The target is the phenylalanine--tRNA ligase alpha subunit from Desulfovibrionaceae.

Target sequence: MDNVKVQLENGDILEFSGELLSTASREVDHDARRSTVFEYRLFRRVDGEYLLVLDSYEKVRVRHFHLHFTALSDVQDYVSHDKGNEPLVRELFGAFHPGDDTEG

Starting minibinder sequence: RRLPEGVERATIAIARDRGGRRYRLELLRVREDPARPEEETVYLVLEDPDGRVEIEVPPDEPLPDVLERAVAELLRQQ

Modelled complex:
Amino acid sequence: MDNVKVQLENGDILEFSGELLSTASREVDHDARRSTVFEYRLFRRVDGEYLLVLDSYEKVRVRHFHLHFTALSDVQDYVSHDKGNEPLVRELFGAFHPGDDTEG
Amino acid sequence: RRLPEGVERATIAIARDRGGRRYRLELLRVREDPARPEEETVYLVLEDPDGRVEIEVPPDEPLPDVLERAVAELLRQQ
Repeated sequence: MDNVKVQLENGDILEFSGELLSTASREVDHDARRSTVFEYRLFRRVDGEYLLVLDSYEKVRVRHFHLHFTALSDVQDYVSHDKGNEPLVRELFGAFHPGDDTEG
Repeated sequence: RRLPEGVERATIAIARDRGGRRYRLELLRVREDPARPEEETVYLVLEDPDGRVEIEVPPDEPLPDVLERAVAELLRQQ
């Protein structure tokens, strides 16, 4: 586990001990004039929690959330809920084999 | 926390926005008719010490957008 520094688009620094597991992104078109790019970064923290860092870009507007989960299955359920995320889910979770992280 | 019959918690997280404000986040699946599992409604529940918001998640709206609306509504209530 390493010290991780994540520079956000607004210049803020998110810092913690853990490792990057995977990344994925998706573009969603809302209408002819608006689209949003969602960027997902999944980390595992040394305390065993999973951190999903989500940045959304719509023109010049940047939105940021990060979500702390205790179980990887909760992360999968969250990300998989969005229709159209099926390729992103495969990209995000297919980069590693989380079989040992299915503790419920 | 016990959930009402027909309600299942799909996920639970602690969410933080850009300003570092903390929220308890839940996705709840509500199935009123066990014989019709395709008729589930999903709710996003967002809660902080000052308030609670429950909003229905439209089937075609990305959760990040729903979350942003939930945050805005929670803050409006204060």

All structures and effects on binding described here are computed from predicted models of the interface, and none is measured.

Introducing D17E and L27F is predicted to leave binding about as it is. In the binder's second strand, Phe27 keeps leucine's contact with target Tyr78 and also reaches His81. In the first strand, however, Glu17 loses the contact that aspartate makes with target Phe65. Gains and losses may cancel, and the starting design is retained.

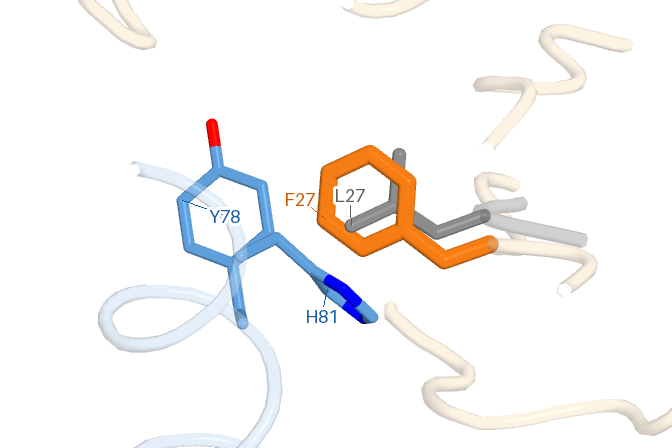
Close-up of L27F beside target Tyr78 and His81, with the old side chain in gray, the new one in orange and target residues in blue. In every panel, a dashed line is a polar contact in that particular model; the description keeps to bonds found in a majority of the models.

The pairing of A13G and R18K seems, in the prediction, to hurt binding. The variant has no reliable modelled placement. Binder Ala13 ordinarily rests on target Phe69, and Arg18, just beyond the first strand, lies against target His64 and pairs with its backbone. Glycine removes a methyl group and may loosen the strand, although the lysine could also contribute.

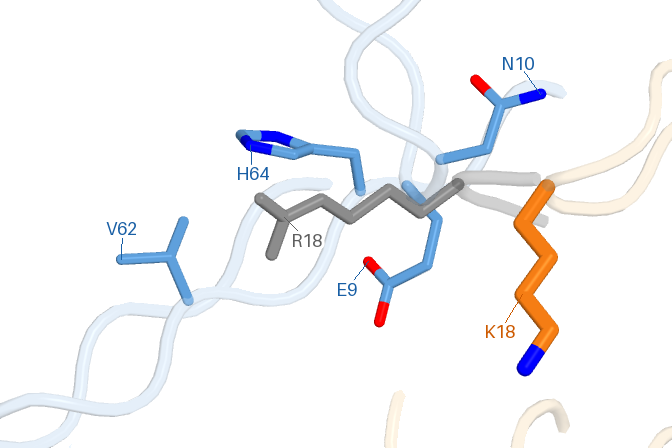
R18K with target Glu9, Asn10, Val62 and His64.

With R18M and L27K, predicted binding is probably looser than in the best design so far. The complex is too uncertain to interpret. Methionine removes the charge beside target His64, while lysine puts a charge where binder Leu27 covers target Tyr78, a plausibly poor exchange next to an aromatic ring.

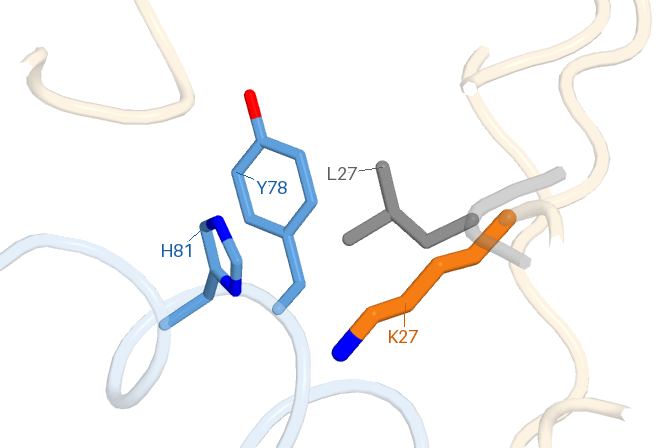
L27K, laid onto the earlier design's pose, with target Tyr78 and His81.

The binder bearing L25A and L27F is predicted to underperform the best design so far. No dependable arrangement emerges. Since Phe27 is tolerated in the first variant, suspicion falls on L25A. Binder Leu25 only grazes target Leu67, so its bulk may matter more for supporting the binder's own fold.

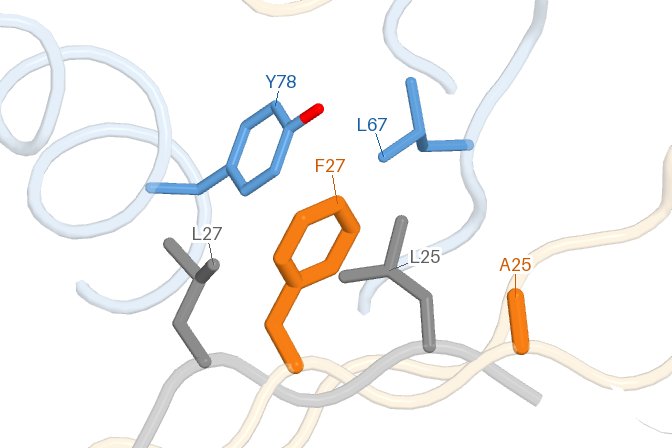
L27F and L25A with target Leu67 and Tyr78.

For binding the target, D17T with E68Q presumably makes the binder inferior in the prediction. Glu68, on the binder's helix, forms salt bridges with target Arg61 and Arg63, which neutral glutamine cannot reproduce. Threonine also replaces the aspartate lying on target Phe65. Without a trustworthy model of the complex, the effects cannot be separated.

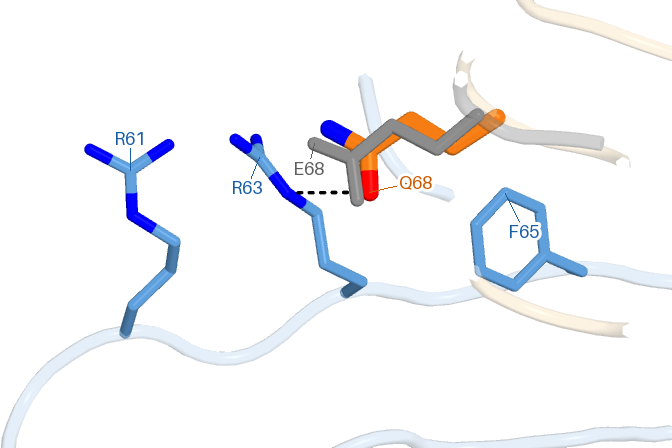
E68Q with target Arg61, Arg63 and Phe65.

The likely effect of P62R, L63Y and E68M is that predicted binding gets much weaker. Binder Pro62 normally sits against target Val28 and Phe38, and binder Leu63 against target Tyr78, His81 and Asp82. Larger, more polar replacements may crowd the start of the helix, while methionine forfeits the salt bridges of binder Glu68. The variant's placement is unresolved.

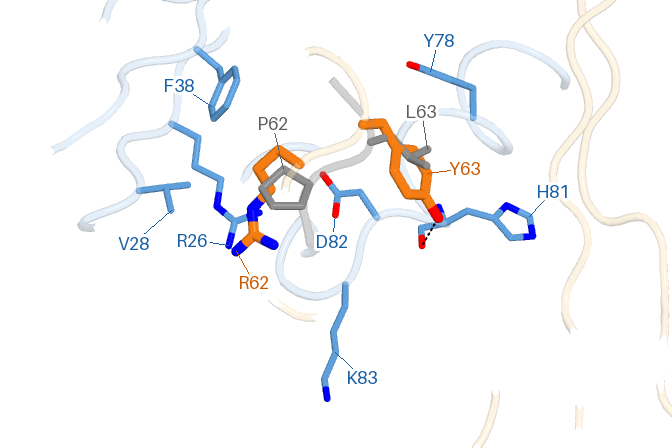
P62R and L63Y with nearby target residues, including Val28, Phe38, Tyr78, His81 and Asp82.

Introducing I12V, T41R and P64F is predicted to raise binding. Binder position 12 only brushes the target before and after, and position 41 makes no lasting contact. Near the start of the binder's helix, Phe64 keeps proline's contacts with target Phe38 and Leu54 and extends to Asp55, Ser56, Arg63, His64 and Phe65. A broad ring covering this patch of sheet is the likeliest explanation, although it is not isolated. All three changes are carried forward.

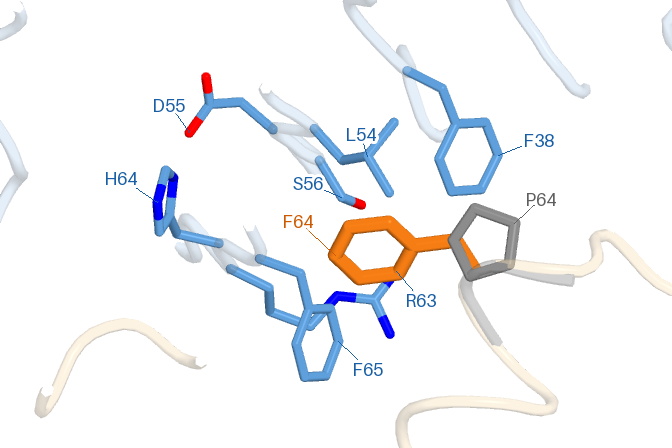
P64F with target Phe38, Leu54, Asp55, Ser56, Arg63, His64 and Phe65.

The combination of A10R and P49A appears to help predicted binding. Binder position 10 stays at the fringe of the interface, and loop position 49 has no steady contact. The difference appears at neighbouring binder Arg9, which gains a salt bridge with target Asp74, a hydrogen bond to the Ser73 backbone and packing against Asp77. The benefit may thus be indirect, through better positioning against this acidic helix. Both changes are kept.

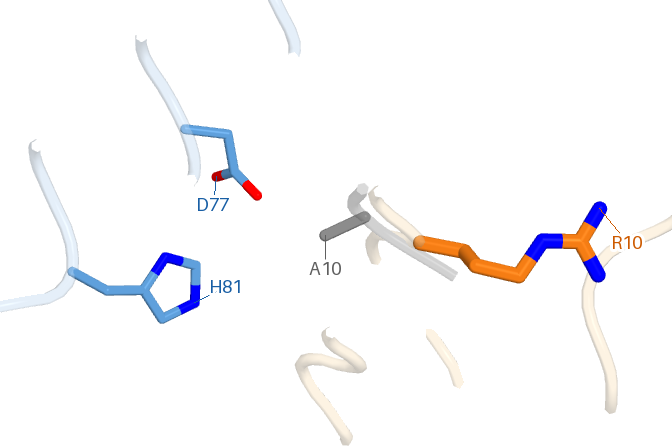
A10R with target Asp77 and His81.

With R9H and A13W, modelled binding is probably far looser than in the best design so far. Shorter and mostly uncharged, binder His9 loses arginine's salt bridges with target Asp74 and Asp77. Binder Trp13 reaches target Tyr78 as well as Phe69, but the backbone hydrogen bond between binder Arg16 and target His66 disappears. The large ring may be prying the paired strands apart.

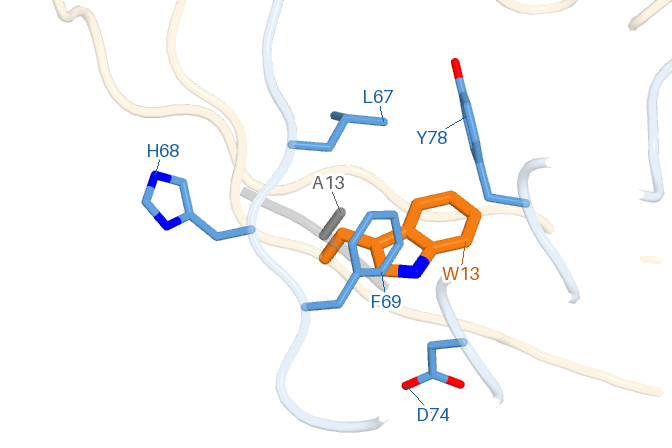
A13W with target Leu67, His68, Phe69, Asp74 and Tyr78.

The binder bearing I14A and F64E is predicted to fall far short of the best design so far. Binder Ala14 preserves the backbone hydrogen bond with target His68. Binder Glu64 gains a hydrogen bond to target Tyr78 and still touches Leu54 and Phe65, but gives up the rest of phenylalanine's patch. Placing a carboxylate among these nonpolar residues is probably costly.

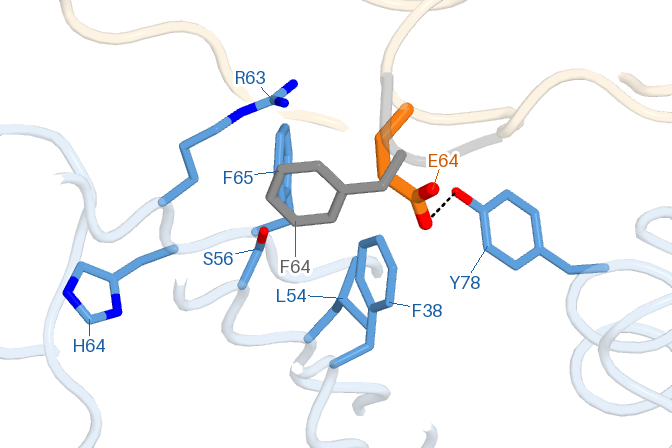
F64E with target Phe38, Leu54, Ser56, Arg63, His64, Phe65 and Tyr78.

In terms of predicted binding, I14V with L25I presumably makes the binder markedly inferior. Binder Val14 still pairs with the backbone of target His68, but Ile25 largely withdraws from target Leu67. Binder Arg9 loses its bonds to target Ser73 and Asp74, and binder Arg16 its backbone bond to target His66. These conservative changes may shift the binder's sheet, though the local contacts do not explain so large a loss.

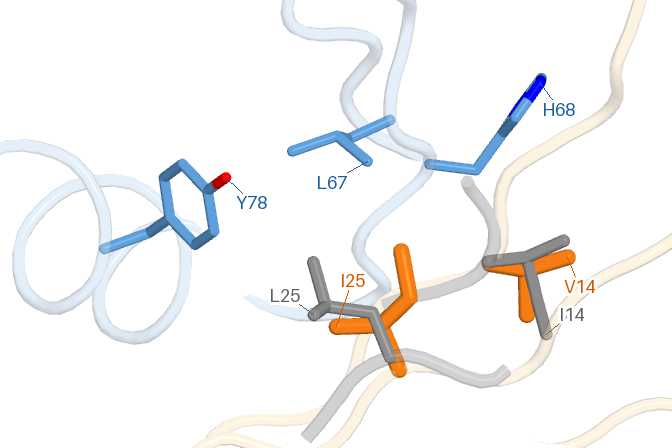
I14V and L25I with target Leu67, His68 and Tyr78.

The likely effect of E8V and L63P is that predicted binding gets stronger. Binder position 8 has no stable target contact in either form. Binder Pro63 retains leucine's packing on target Tyr78 and His81, adds Tyr40, Val79 and Asp82, and moves its backbone hydrogen bond from Asp82 to Tyr78. Proline suits the first turn of a helix, and its compact ring may allow closer seating. Binder Ala13 and Ala15 also come to rest on target Leu67. This variant becomes the best design so far.

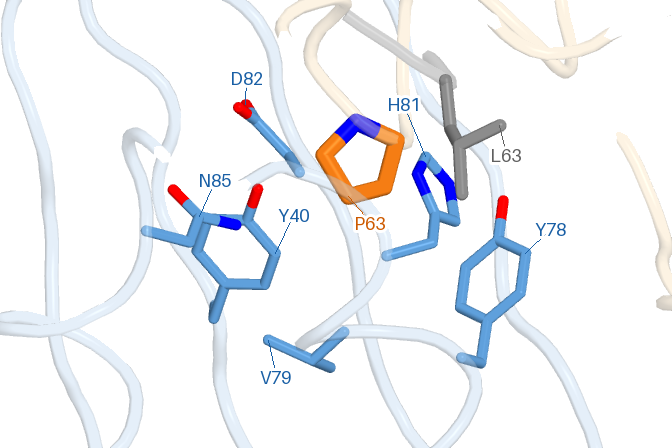
L63P with target Tyr40, Tyr78, Val79, His81, Asp82 and Asn85.

Introducing P62V and F64I is expected to lower binding sharply. Binder Val62 touches target Phe38 just as proline does. Binder Ile64 holds target Phe38, Leu54 and Phe65 but no longer reaches Asp55, Ser56, Arg63 or His64. This suggests that the site needs the breadth of a ring as well as hydrophobicity, although losing the loop proline may also matter.

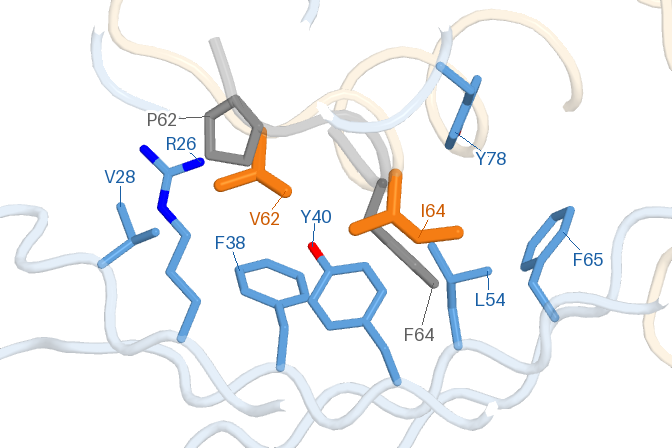
F64I and P62V with nearby target residues, including Phe38, Leu54 and Phe65.

Together, A13V and V71A seem to hurt predicted binding severely. The binder cannot be placed with confidence. Valine adds bulk where binder Ala13 fits against target Leu67 and Phe69, while alanine removes bulk where Val71, on the binder's helix, meets target Phe65. Crowding at one site and a gap at the other are both plausible.

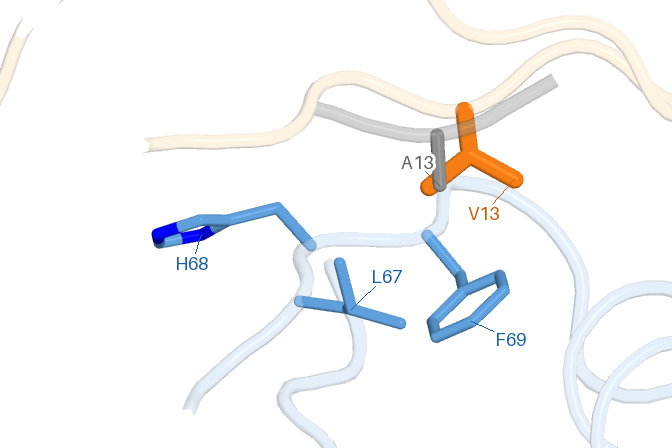
A13V with target Leu67, His68 and Phe69.

With L25N, E61D and L67F, predicted binding is probably much looser than in the best design so far. Polar Asn25 of the binder leaves target Tyr78 for target Leu67, and loop position 61 remains peripheral. On the binder's helix, Phe67 keeps target Phe65 but loses target Leu67. Binder Thr11 also loses its hydrogen bonds to target Asp74 and Asp77, suggesting that altered central packing unsettles the first strand.

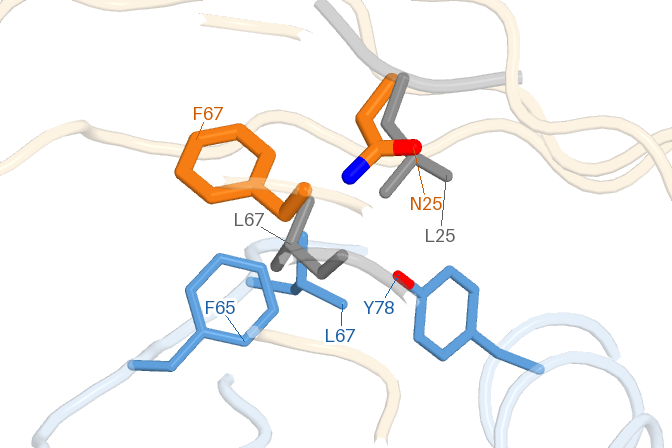
L25N and L67F with target Phe65, Leu67 and Tyr78.

The binder bearing R16L, P59L and D60G is predicted to perform far worse than the best design so far. Binder Arg16 normally lies against target His66, and Pro59 against target Lys83, each with a backbone hydrogen bond, while binder Asp60 scarcely meets the target. Removing proline and adding glycine could slacken the loop, but the model is too uncertain to assign a cause.

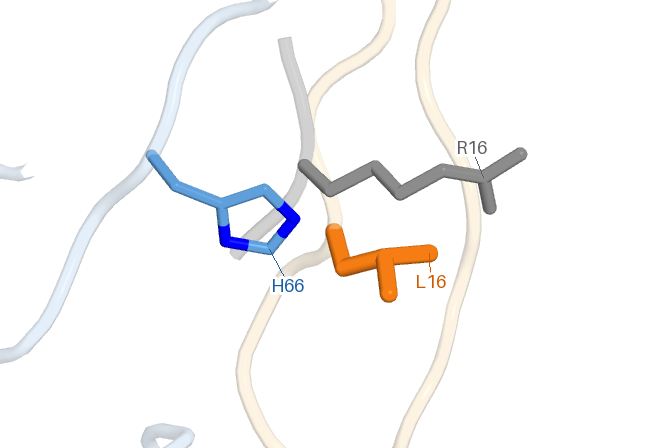
R16L with target His66.

For modelled binding, R9K, R16K and L67A presumably make the binder greatly inferior. Binder Lys9 keeps a salt bridge with target Asp77 but loses Ser73 and Asp74, suggesting that charge alone cannot replace arginine's branched hydrogen-bonding group. Binder Lys16 trades its backbone pairing with target His66 for packing on His68. Binder Ala67 still touches target Phe65 but no longer reaches target Leu67.

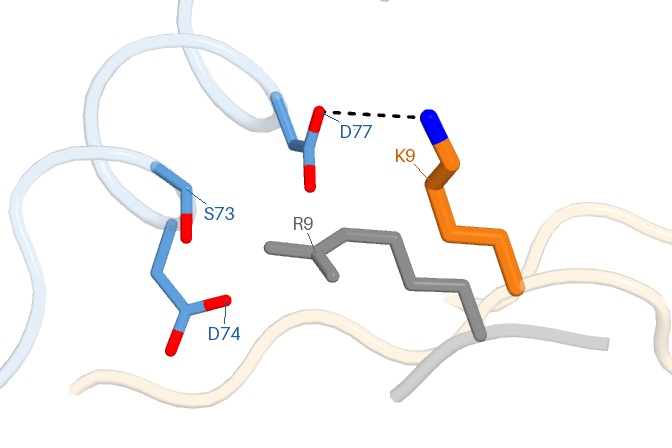
R9K with target Ser73, Asp74 and Asp77.

The likely effect of R9Q, T11S and L44F is that predicted binding gets far weaker. No credible complex is obtained. Glutamine cannot form binder Arg9's salt bridges, and serine lacks the methyl group that probably helps binder Thr11 pack against target Phe69. Binder Leu44, in the third strand, only skims target Tyr78, so enlarging it may instead disturb the fold.

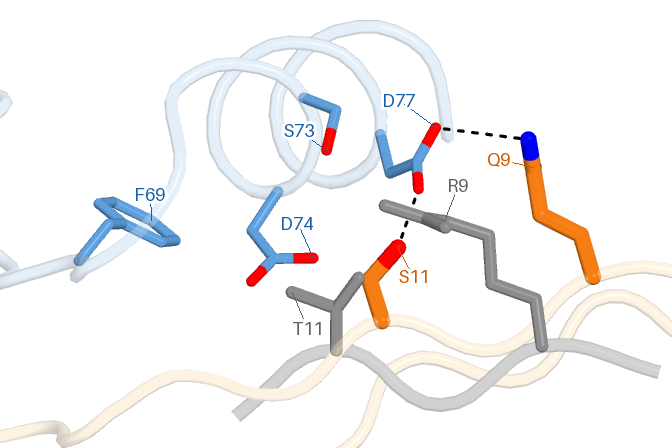
T11S and R9Q with target Phe69, Ser73, Asp74 and Asp77.

Introducing R9Y and V71L is predicted to lower binding greatly. The binder's position is again undetermined. Tyrosine removes the positive charge facing target Asp74 and Asp77, and leucine may be too long for the space that binder Val71 occupies beside target Phe65.

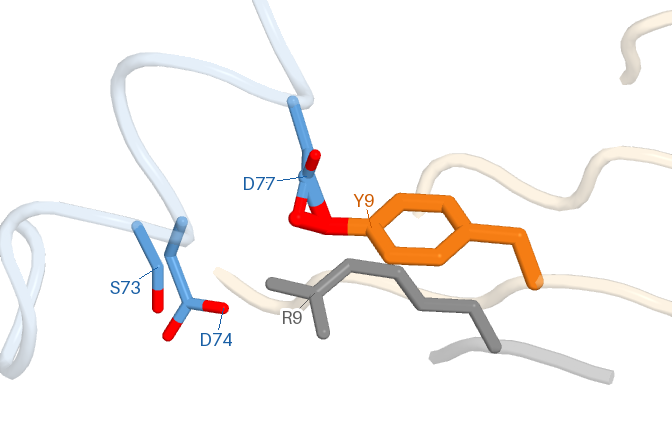
R9Y with target Ser73, Asp74 and Asp77.

The best design overall carries E8V, A10R, I12V, T41R, P49A, L63P and P64F. It has a confidently modelled interface and is predicted to bind far better than the starting design.

Final sequence: RRLPEGVVRRTVAIARDRGGRRYRLELLRVREDPARPEEERVYLVLEDADGRVEIEVPPDEPPFDVLERAVAELLRQQ

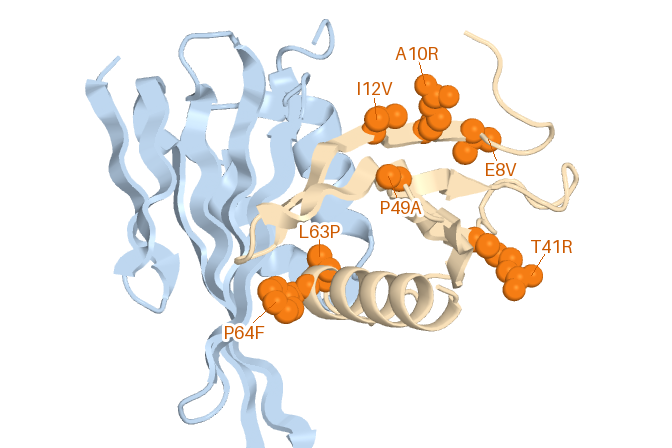
The final complex, with the target in pale blue, the binder in pale orange and side chains that differ from the start as orange spheres.

Because the changes come in groups, preferences at single positions remain inferences. The predictions favor a binder whose first strand pairs with the target's sheet, with backbone hydrogen bonds from binder Ile14 and Arg16 to target His68 and His66. Along that strand, they favor a small alanine at position 13 against target Leu67 and Phe69, with Arg9 and Thr11 facing target Asp74 and Asp77.

On the binder's helix, they favor compact Pro63 against target Tyr40 and Tyr78, and broad, aromatic Phe64 over target Phe38, Leu54 and Phe65. Binder Leu67 and Val71 supply moderate aliphatic bulk beside target Phe65, and binder Glu68 complements target Arg63. Near target Tyr78, binder positions 25 and 27 are best kept nonpolar, with leucine at 25. The predictions discourage replacing binder Arg9, resizing positions 13, 67 or 71, neutralizing Glu68, and exchanging the ring at position 64 for a charged or smaller side chain.